Substitutions in a nanobody against chorismate-pyruvate lyase

The target was 4-hydroxybenzoate synthetase, or chorismate-pyruvate lyase, from Micromonospora, and the sequence may represent one domain of it. Its site combined a helical surface, neighbouring strands and a loop with exposed hydrophobic side chains. All structures and outcomes here came from prediction, and real binding may differ.

Target sequence: MRDATGVALGARPPGDDVETLFTRHFVAQASRPVGLLDVPVGGLHPGHRCLLATDGMVSTTLEAYHLEPIAAQPVSQGDARLDATDAHWLAVPSAATAFRRRVALRGAVSDTLYVVAESLLVPSRLPAGFGDAIDRFPSGLGAALLASGIESRRELLWFGAGTVPDWYPVAAGRHALQRTYRVVHGGEPVALITESFL

Starting nanobody: QVQLQESGGGLVQAGGSLRLSCAASGSIGLILIMGWYRQAPGKQRELVAHSSIGGKTTYADSVKGRFTISRDNAKNTVYLQMNSLKPEDTAVYYCNANSLERSLGSAQYWGQGTQVTVSS

The two are predicted to dock like this:
């Protein structure tokens, strides 16, 4: 039976959809890359939902879950010209140069690979010397941001299931949950980060 | 741990049809992708088709229009309907699944393979 507005009485209202409840936290889900496949939120283990939705460091979540330290293993880093999509989300001119850092996050005791991550940084928007200092933090970018004392927030853009990035070789066809977020300082994006959970 | 059980391979004449099935068991995780790869003698294993949990399908160009993948999420089973078979489709066909794990990561699983032979 429906009331005068057409809302079904005795059924969950449309706005109580668990997909919407979760996905509203990702401010640009509709803009996600074409190859990033939708995943039904209700089917995700609660741990996966917490990992995707955290606005803190994923290394902290993994440490809490696995009870071992997480270390960042550098894969590559250096200046990179941005494609148009990355430049847009970093709010910089098309084809601008960013500092790109690619890491694997591993359990320090188990040597288990948990995450491969790419960070695109805008060094001019970060404290002087921050880019040079980032290698001093074995836990990676998040720990460096915390130690610097700058105020920042993480803005979740999108999530889904995608192929593991080409820069980290894995077996063909391997898919993983991925998320992309920005780190915002002083109202401006300072980093664009994509994490693939392995 | 996920185990993949394949069925439906065999010998068929060119122009014929086969239907492959693959059922996943043992998993308590979410299976993101199920699909089929194939490997002919002397060649690299190649994607044939896969289906995401959300229903998106992907096909290799060489099989588009002839093969149809379908998936029953409730049964964790994927099917490959192969029509208009050609000798070039002769290969071992492997079921593949990508599953989310309680470790908060993912794992990839393979079946043992089923031979498909298309005679001219």
């Amino acid at each position: 039976m429906r009331d005068a507005t057409g809302v079904a009485l005795g059924a969950r209202p449309p706005g109580d959809d668990v997909e919407t409840l979760f996905t509203r936290h990702f401010v640009a889900q509709a803009s996600r890359p074409v190859g990033l496949l939708d995943v039904p939120v209700g089917g995700l283990h609660p741990g996966h939902r917490c990992l995707l939705a955290t606005d803190g460091m994923v290394s902290t979540t993994l440490e809490a879950y696995h009870l071992e330290p997480i270390a960042a293993q550098p894969v590559s880093q250096g200046d990179a010209r941005l494609d148009a999509t990355d430049a847009h989300w970093l709010a910089v001119p098309s084809a601008a140069t960013a500092f790109r850092r690619r890491v694997a996050l591993r359990g320090a005791v188990s040597d288990t690979l948990y995450v491969v991550a790419e960070s695109l940084l805008v060094p001019s928007r970060l404290p002087a010397g921050f880019g040079d200092a980032i290698d001093r933090f074995p836990s990676g970018l998040g720990a460096a941001l915390l130690a610097s004392g700058i105020e920042s927030r993480r803005e979740l853009l999108w999530f889904g299931a995608g192929t593991v990035p080409d820069w980290y070789p894995v077996a063909a066809g391997r898919h993983a949950l991925q998320r992309t977020y920005r780190v915002v300082h002083g109202g401006e994006p300072v980093a664009l980060i994509t994490e693939s959970f392995l | 741990q996920v185990q993949l059980q394949e069925s439906g391979g065999g010998l068929v004449q060119a122009g014929g049809s086969l239907r492959l099935s693959c059922a996943a068991s043992g998993s308590i995780g979410l299976i993101l992708i199920m699909g089929w790869y194939r490997q002919a003698p002397g060649k690299q294993r190649e994607l044939v088709a896969h289906s995401s949990i959300g229903g998106k399908t992907t096909y290799a160009d060489s099989v588009k229009g002839r093969f149809t993948i379908s998936r029953d999420n409730a049964k964790n089973t994927v099917y490959l309907q192969m029509n208009s078979l050609k000798p070039e489709d002769t290969a071992v066909y492997y079921c593949n699944a990508n599953s989310l794990e309680r470790s908060l990561g993912s794992a990839q699983y393979w079946g043992q393979g089923t031979q498909v032979t298309v005679s001219s």

Numbering is sequential along each chain, not by an antibody scheme. Initially, the nanobody's CDR3 lay against the target's helical residues His48, Leu51, Tyr65 and His66 and its strand residues Arg174 and His175. CDR1 also reached target His175 and, with CDR2, covered the target loop around Leu37, Val39 and Pro40. Each candidate was made from, and compared with, the best design so far, called the template. Substitutions always refer to the nanobody.

1. Ile33 to Met in CDR1, with Asn98 to Asp and Ser103 to Gly in CDR3, gave stronger predicted binding. Met33 still packed on target His175, and Asp98 preserved both the packing on that histidine and the hydrogen bond to its backbone. The backbone at position 103 switched its hydrogen bond from target His66 to His48. Nanobody Leu32 left target Val39 and Ala161 for His175, to which nanobody Ser52 now also bonded. Gathering around this histidine may have helped, though no single substitution could be credited. This candidate became the template.

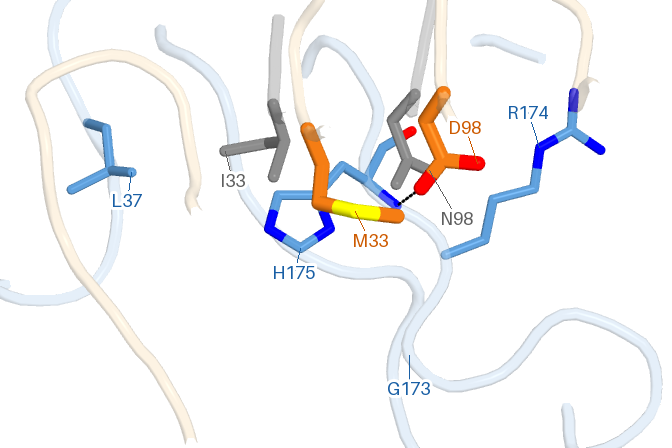
Asn98 to Asp and Ile33 to Met near target Arg174 and His175, with old side chains gray, new ones orange and target residues blue. Here and below, any dashes link polar atoms that lie close in one sampled model; some don't hold up in repeat predictions, and the text doesn't count them.

2. Arg102 to Pro in CDR3 was predicted to be tolerated, with no clear change. Proline packed on target His45 as arginine had, suggesting that this contact needed neither length nor charge. The template was kept.

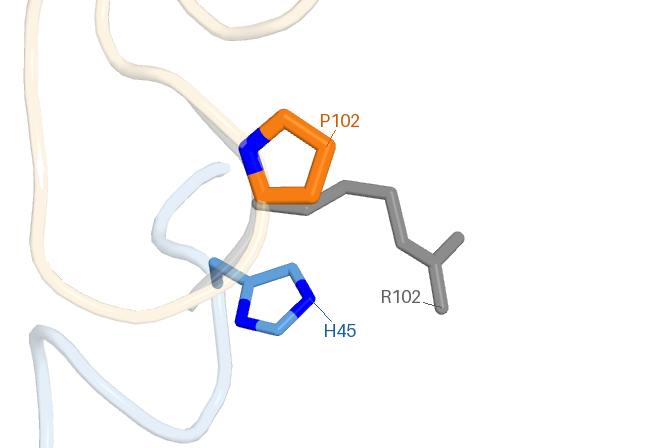
Arg102 to Pro beside target His45.

3. With Asp98 to Ser and Gly105 to Ser, both in CDR3, predicted binding was far weaker. Asp98 had bonded to the backbone of target His175, and the Gly105 backbone to target His48. The candidate could not be placed reliably, so which substitution mattered was unknown.

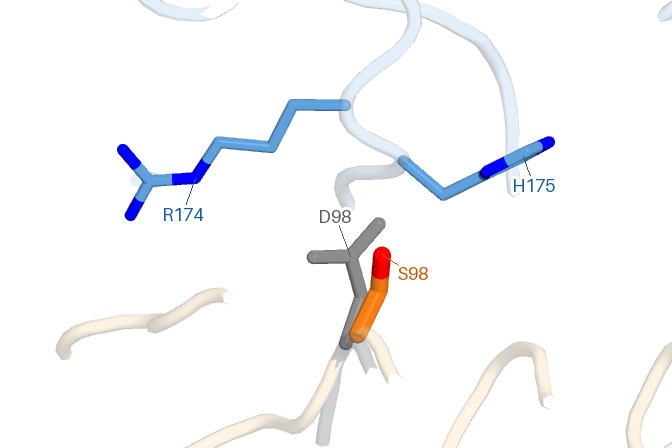
Asp98 to Ser near target Arg174 and His175.

4. A candidate carrying Leu32 to His and Met33 to Leu in CDR1 underperformed badly in silico. Both original residues had packed on target His175, with Leu32 also against Ala176. No dependable complex emerged; a polar ring or a branched side chain may have fitted poorly there.

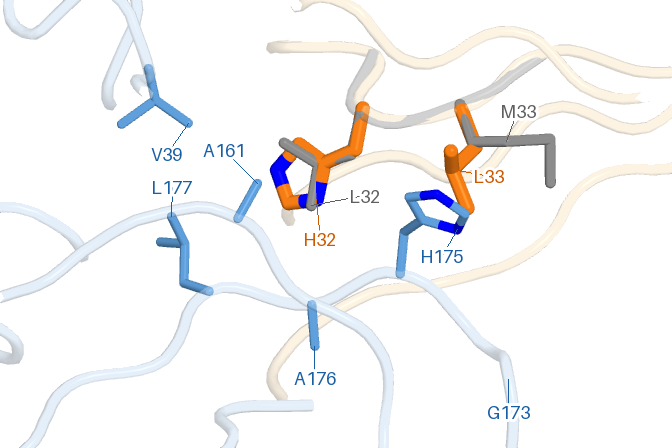
Leu32 to His and Met33 to Leu near target His175 and Ala176, overlaid on the template's pose.

5. Gly29 to Asp in CDR1 and Gln108 to His in CDR3 were together predicted to be damaging. Asp29 brushed target Gly43 and His45, where glycine had no stable contact, and His108 packed on target Arg174, which glutamine had only grazed. However, nanobody Gly103 and Gly105 lost their backbone bonds to target His48, and Ile53 left target Leu37. New bonds from nanobody Glu101 to target His48 and Gly103 to target His66 apparently did not compensate.

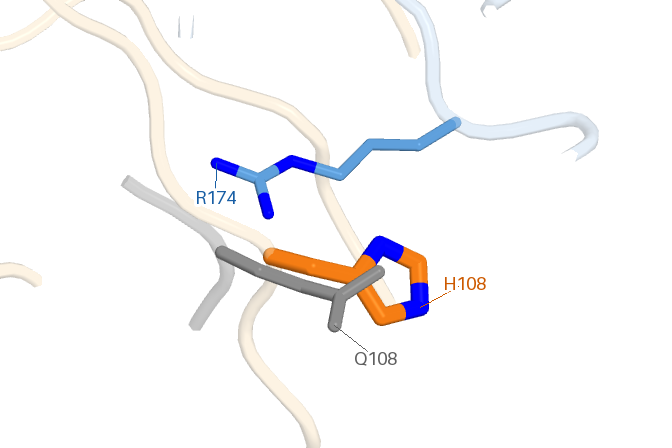
Gln108 to His beside target Arg174.

6. Combining Met33 to Thr in CDR1, Ser52 to Asn in CDR2 and Gly105 to Ser in CDR3 made predicted binding much weaker. The first two positions had engaged target His175 and the third His48, and no credible pose remained. Ser105 had now appeared in two poor candidates, but never alone.

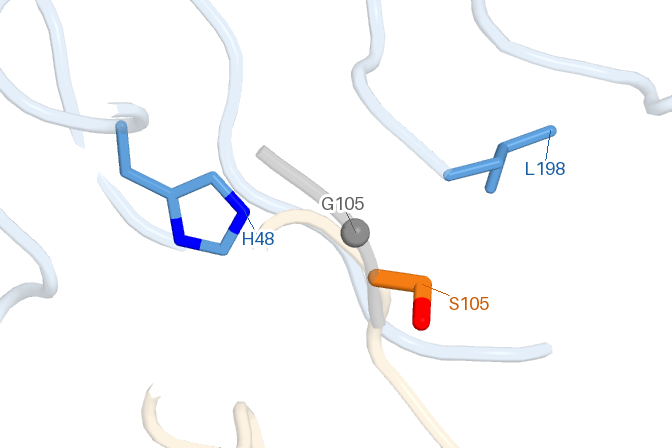
Gly105 to Ser near target His48 and Leu198.

7. Asp98 to Asn, restoring the starting residue, was predicted to be severely damaging. Aspartate had packed on target His175 and bonded to its backbone; with asparagine, the binding position became uncertain. Since asparagine had made those contacts in the starting design, the need for aspartate seemed to depend on the other substitutions. Its negative charge plausibly suited nearby target Arg174.

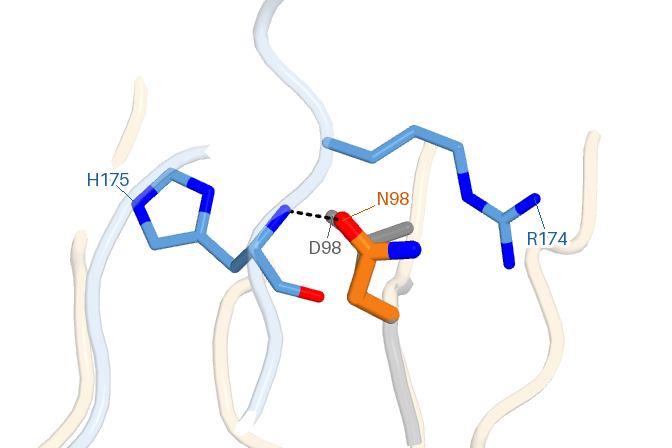
Asp98 to Asn near target Arg174 and His175.

8. Predicted binding was far weaker after Leu30 to Pro in CDR1 and Leu100 to Gln in CDR3. The leucines had packed on target Val39 and Pro40, and on His48 and Leu177, respectively. The nanobody adopted another pose, with Pro30 making no lasting contact and Gln100 merely skimming target Pro69. Lost hydrophobic packing was a likely cause.

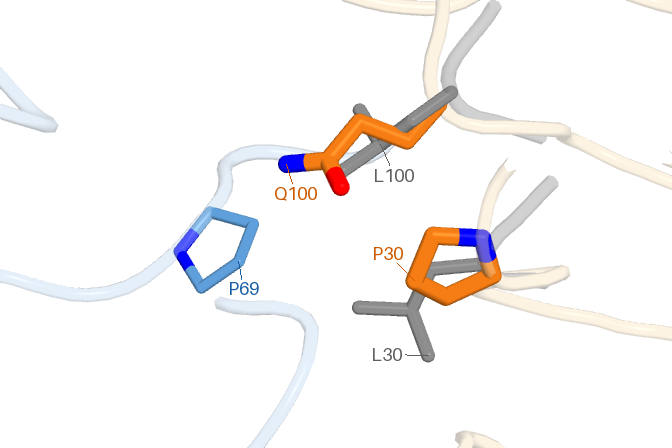
Leu100 to Gln and Leu30 to Pro, with target Pro69 drawn and the template overlaid on the candidate's pose.

9. Gly103 to Lys in CDR3 underperformed in silico. Its backbone bonded to target His66 instead of His48, as Ser103 had originally. Nanobody Glu101 gained a backbone bond to target His48, while Ser106 exchanged its bond to target Arg174 for one to the His175 backbone. A side chain here seemed to push the loop into a less favorable arrangement.

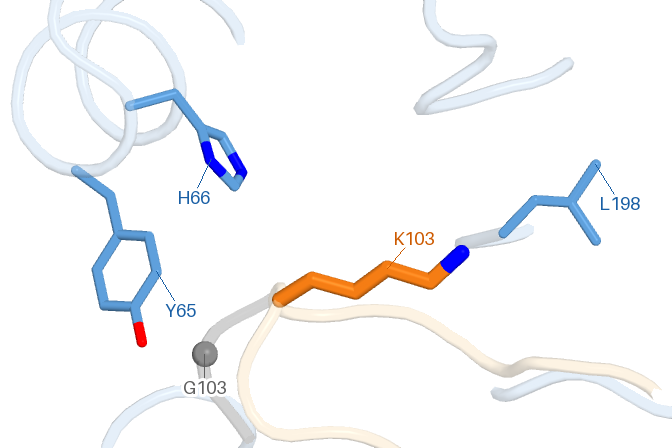
Gly103 to Lys near target Tyr65, His66 and Leu198.

10. Ile53 to Val in CDR2, with Leu100 to Asp and Arg102 to Tyr in CDR3, was predicted to be highly damaging. The originals had packed, in turn, on the target's Leu37 to Pro40 loop, on His48 and Leu177, and on His45. No trustworthy pose resulted. Putting a charge against target Leu177 was a plausible culprit, although it was not isolated.

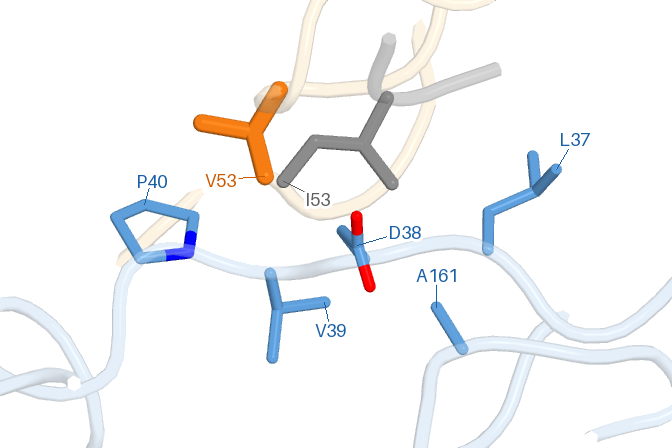
Ile53 to Val beside target Leu37, Val39 and Pro40.

11. Leu104 to Tyr in CDR3 left predicted binding far weaker. Leucine had nestled against target Gly47, Leu51 and Tyr65, whereas the tyrosine candidate found no convincing position. This hydrophobic spot probably could not accommodate a larger, hydroxyl-bearing ring.

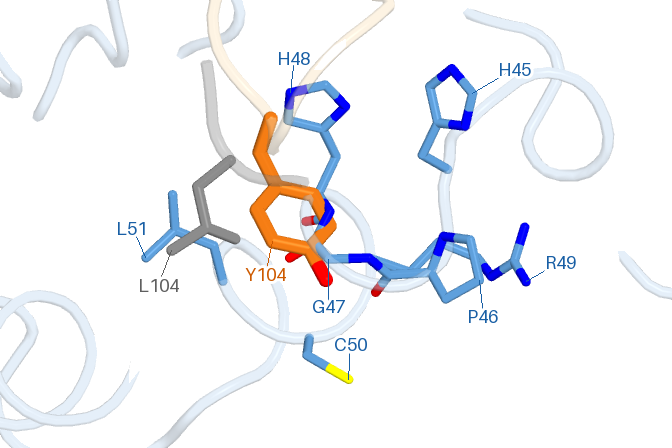
Leu104 to Tyr near target Gly47, His48 and Leu51, overlaid on the template's pose.

12. The CDR3 pair Asp98 to Glu and Gly103 to Asp underperformed by a wide margin in silico. The originals had bonded to target His175 and His48, respectively, and the new complex was too uncertain to interpret. Glutamate kept the charge but may have been too long, or the loss of glycine may have sufficed.

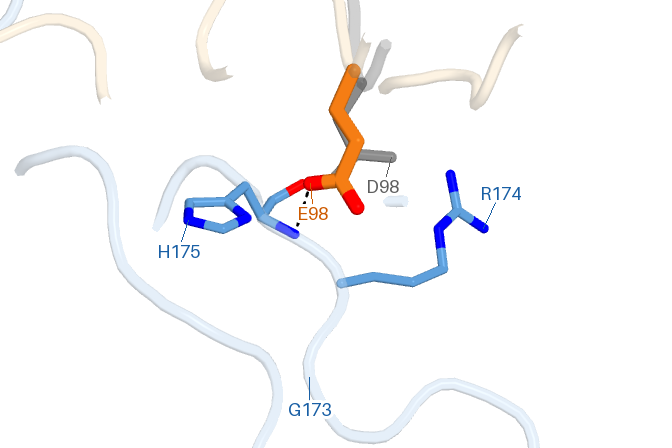
Asp98 to Glu near target Arg174 and His175.

13. For Arg102 to Phe, Leu104 to Met and Ser106 to Leu, all in CDR3, predicted binding was much weaker, and no reliable pose was found. Arg102 had packed on target His45, and Leu104 on target Gly47, Leu51 and Tyr65. Leucine could not reproduce the Ser106 side-chain bond to target Arg174, which was one possible explanation.

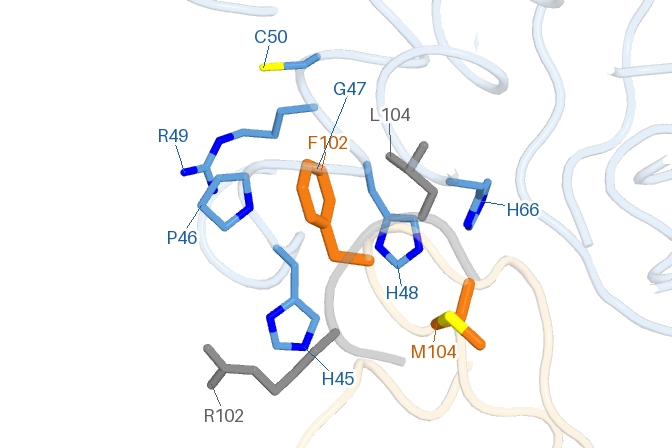
Arg102 to Phe and Leu104 to Met near target His45, Gly47 and His48, overlaid on the template's pose.

14. Leu30 to Met in CDR1 was predicted to be advantageous. Leucine had packed on target Val39 and Pro40, while methionine lay against Pro40, Gly43 and Leu44. Its longer, flexible side chain apparently reached further along this nonpolar surface. Nanobody Glu101 also gained a backbone bond to target His48. This became the template.

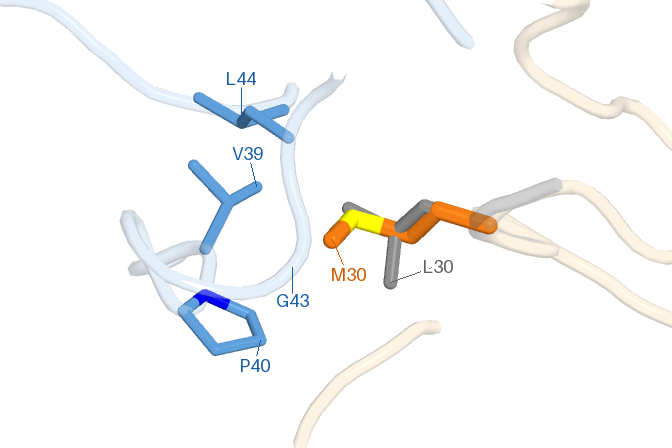
Leu30 to Met among target Val39, Pro40, Gly43 and Leu44.

15. Ser99 to Val with Arg102 to Pro, both in CDR3, outperformed the template in silico. Neither residue at position 99 held a consistent target contact, proline only grazed target His45 where arginine had packed, and nanobody Ile53 lost target Val39. The contacts therefore did not explain the gain. Proline alone had been neutral on an earlier template, so valine, or the pair, may have steadied the loop. Both were carried forward.

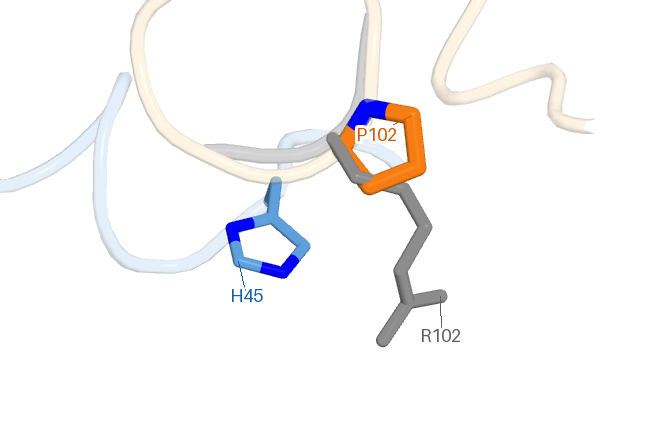
Arg102 to Pro beside target His45.

16. Gly103 to Arg in CDR3 gave weaker predicted binding. Glycine's backbone bonds to target His45 and His48 gave way to one with His66. Arginine bonded to the backbone of target Leu198 but brought its positive charge close to target Arg174. Nanobody Gly105 and Ser106 lost their bonds to target His48 and Arg174, respectively, despite new bonds forming elsewhere in the loop. As with lysine, rearrangement seemed costly, perhaps compounded by repulsion.

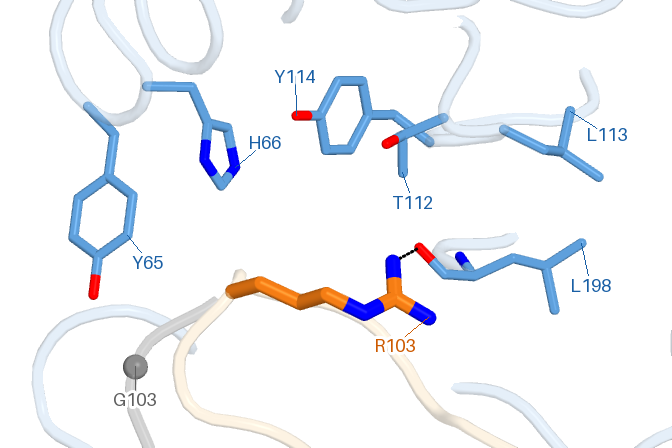
Gly103 to Arg near target Tyr65, His66 and Leu198.

17. Met30 to Ala in CDR1, with Leu104 to Phe and Ser106 to Phe in CDR3, underperformed heavily in silico and yielded no dependable complex. Alanine lacked methionine's reach toward target Leu44, one phenylalanine added bulk where leucine had met target Leu51, and the other lacked the hydroxyl that had bonded to target Arg174. Any of these could have contributed.

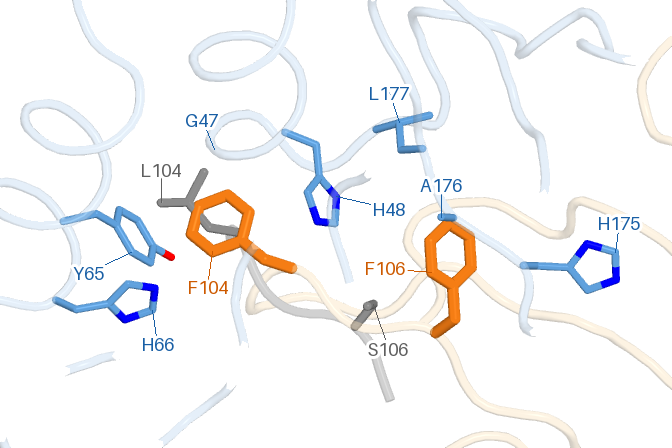
Leu104 to Phe and Ser106 to Phe near target Gly47, Tyr65 and His175.

18. Ala107 to Val in CDR3 was predicted to be very damaging. Both residues only brushed target Arg174, but nanobody Asp98 lost a hydrogen bond to target His175, and Ser106 traded its bond to target Arg174 for one to the His175 backbone. The branched side chain probably disturbed these neighbours.

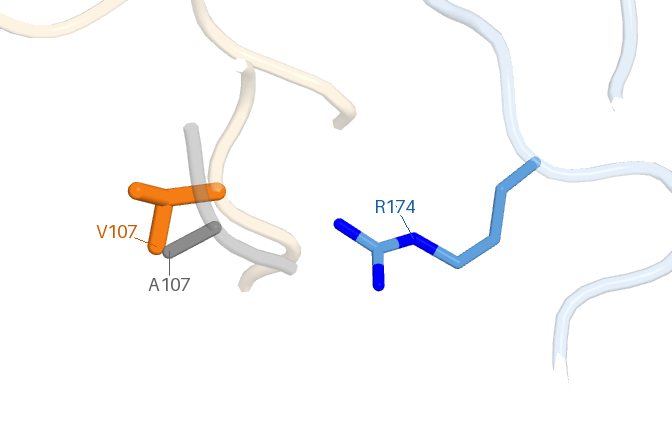
Ala107 to Val beside target Arg174.

Candidate 15 was the best overall, with a confidently modelled interface and far stronger predicted binding than the start. It carried Leu30 to Met, Ile33 to Met, Asn98 to Asp, Ser99 to Val, Arg102 to Pro and Ser103 to Gly.

Final nanobody: QVQLQESGGGLVQAGGSLRLSCAASGSIGMILMMGWYRQAPGKQRELVAHSSIGGKTTYADSVKGRFTISRDNAKNTVYLQMNSLKPEDTAVYYCNADVLEPGLGSAQYWGQGTQVTVSS

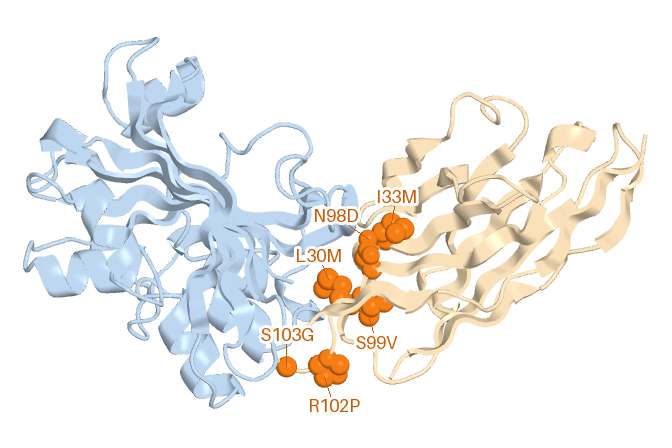
The whole final complex, with the target pale blue, the nanobody pale orange and side chains differing from the start as orange spheres.

The predictions favored a binder that surrounded target His175, using hydrophobic Leu32 and Met33 for packing, Ser52 for a hydrogen bond, and a short acidic side chain at position 98. Beside target Arg174, they favored a small hydroxyl-bearing residue at nanobody position 106 and alanine at 107. Along the target's helical surface, they favored Gly103 and Gly105 offering their backbones to His48, with Leu100 against target His48 and Leu177, and Leu104 against target Leu51 and Tyr65. The target loop around Pro40 suited flexible Met30 and hydrophobic Ile53, while nanobody position 102 accepted proline.

The clearest things to avoid in this framework were asparagine at 98, long basic side chains at 103, tyrosine at 104 and valine at 107. Polar residues at 100, serine at 105 and bulky hydrophobic residues at 106 also looked unfavorable, but were seen only in combination with other substitutions.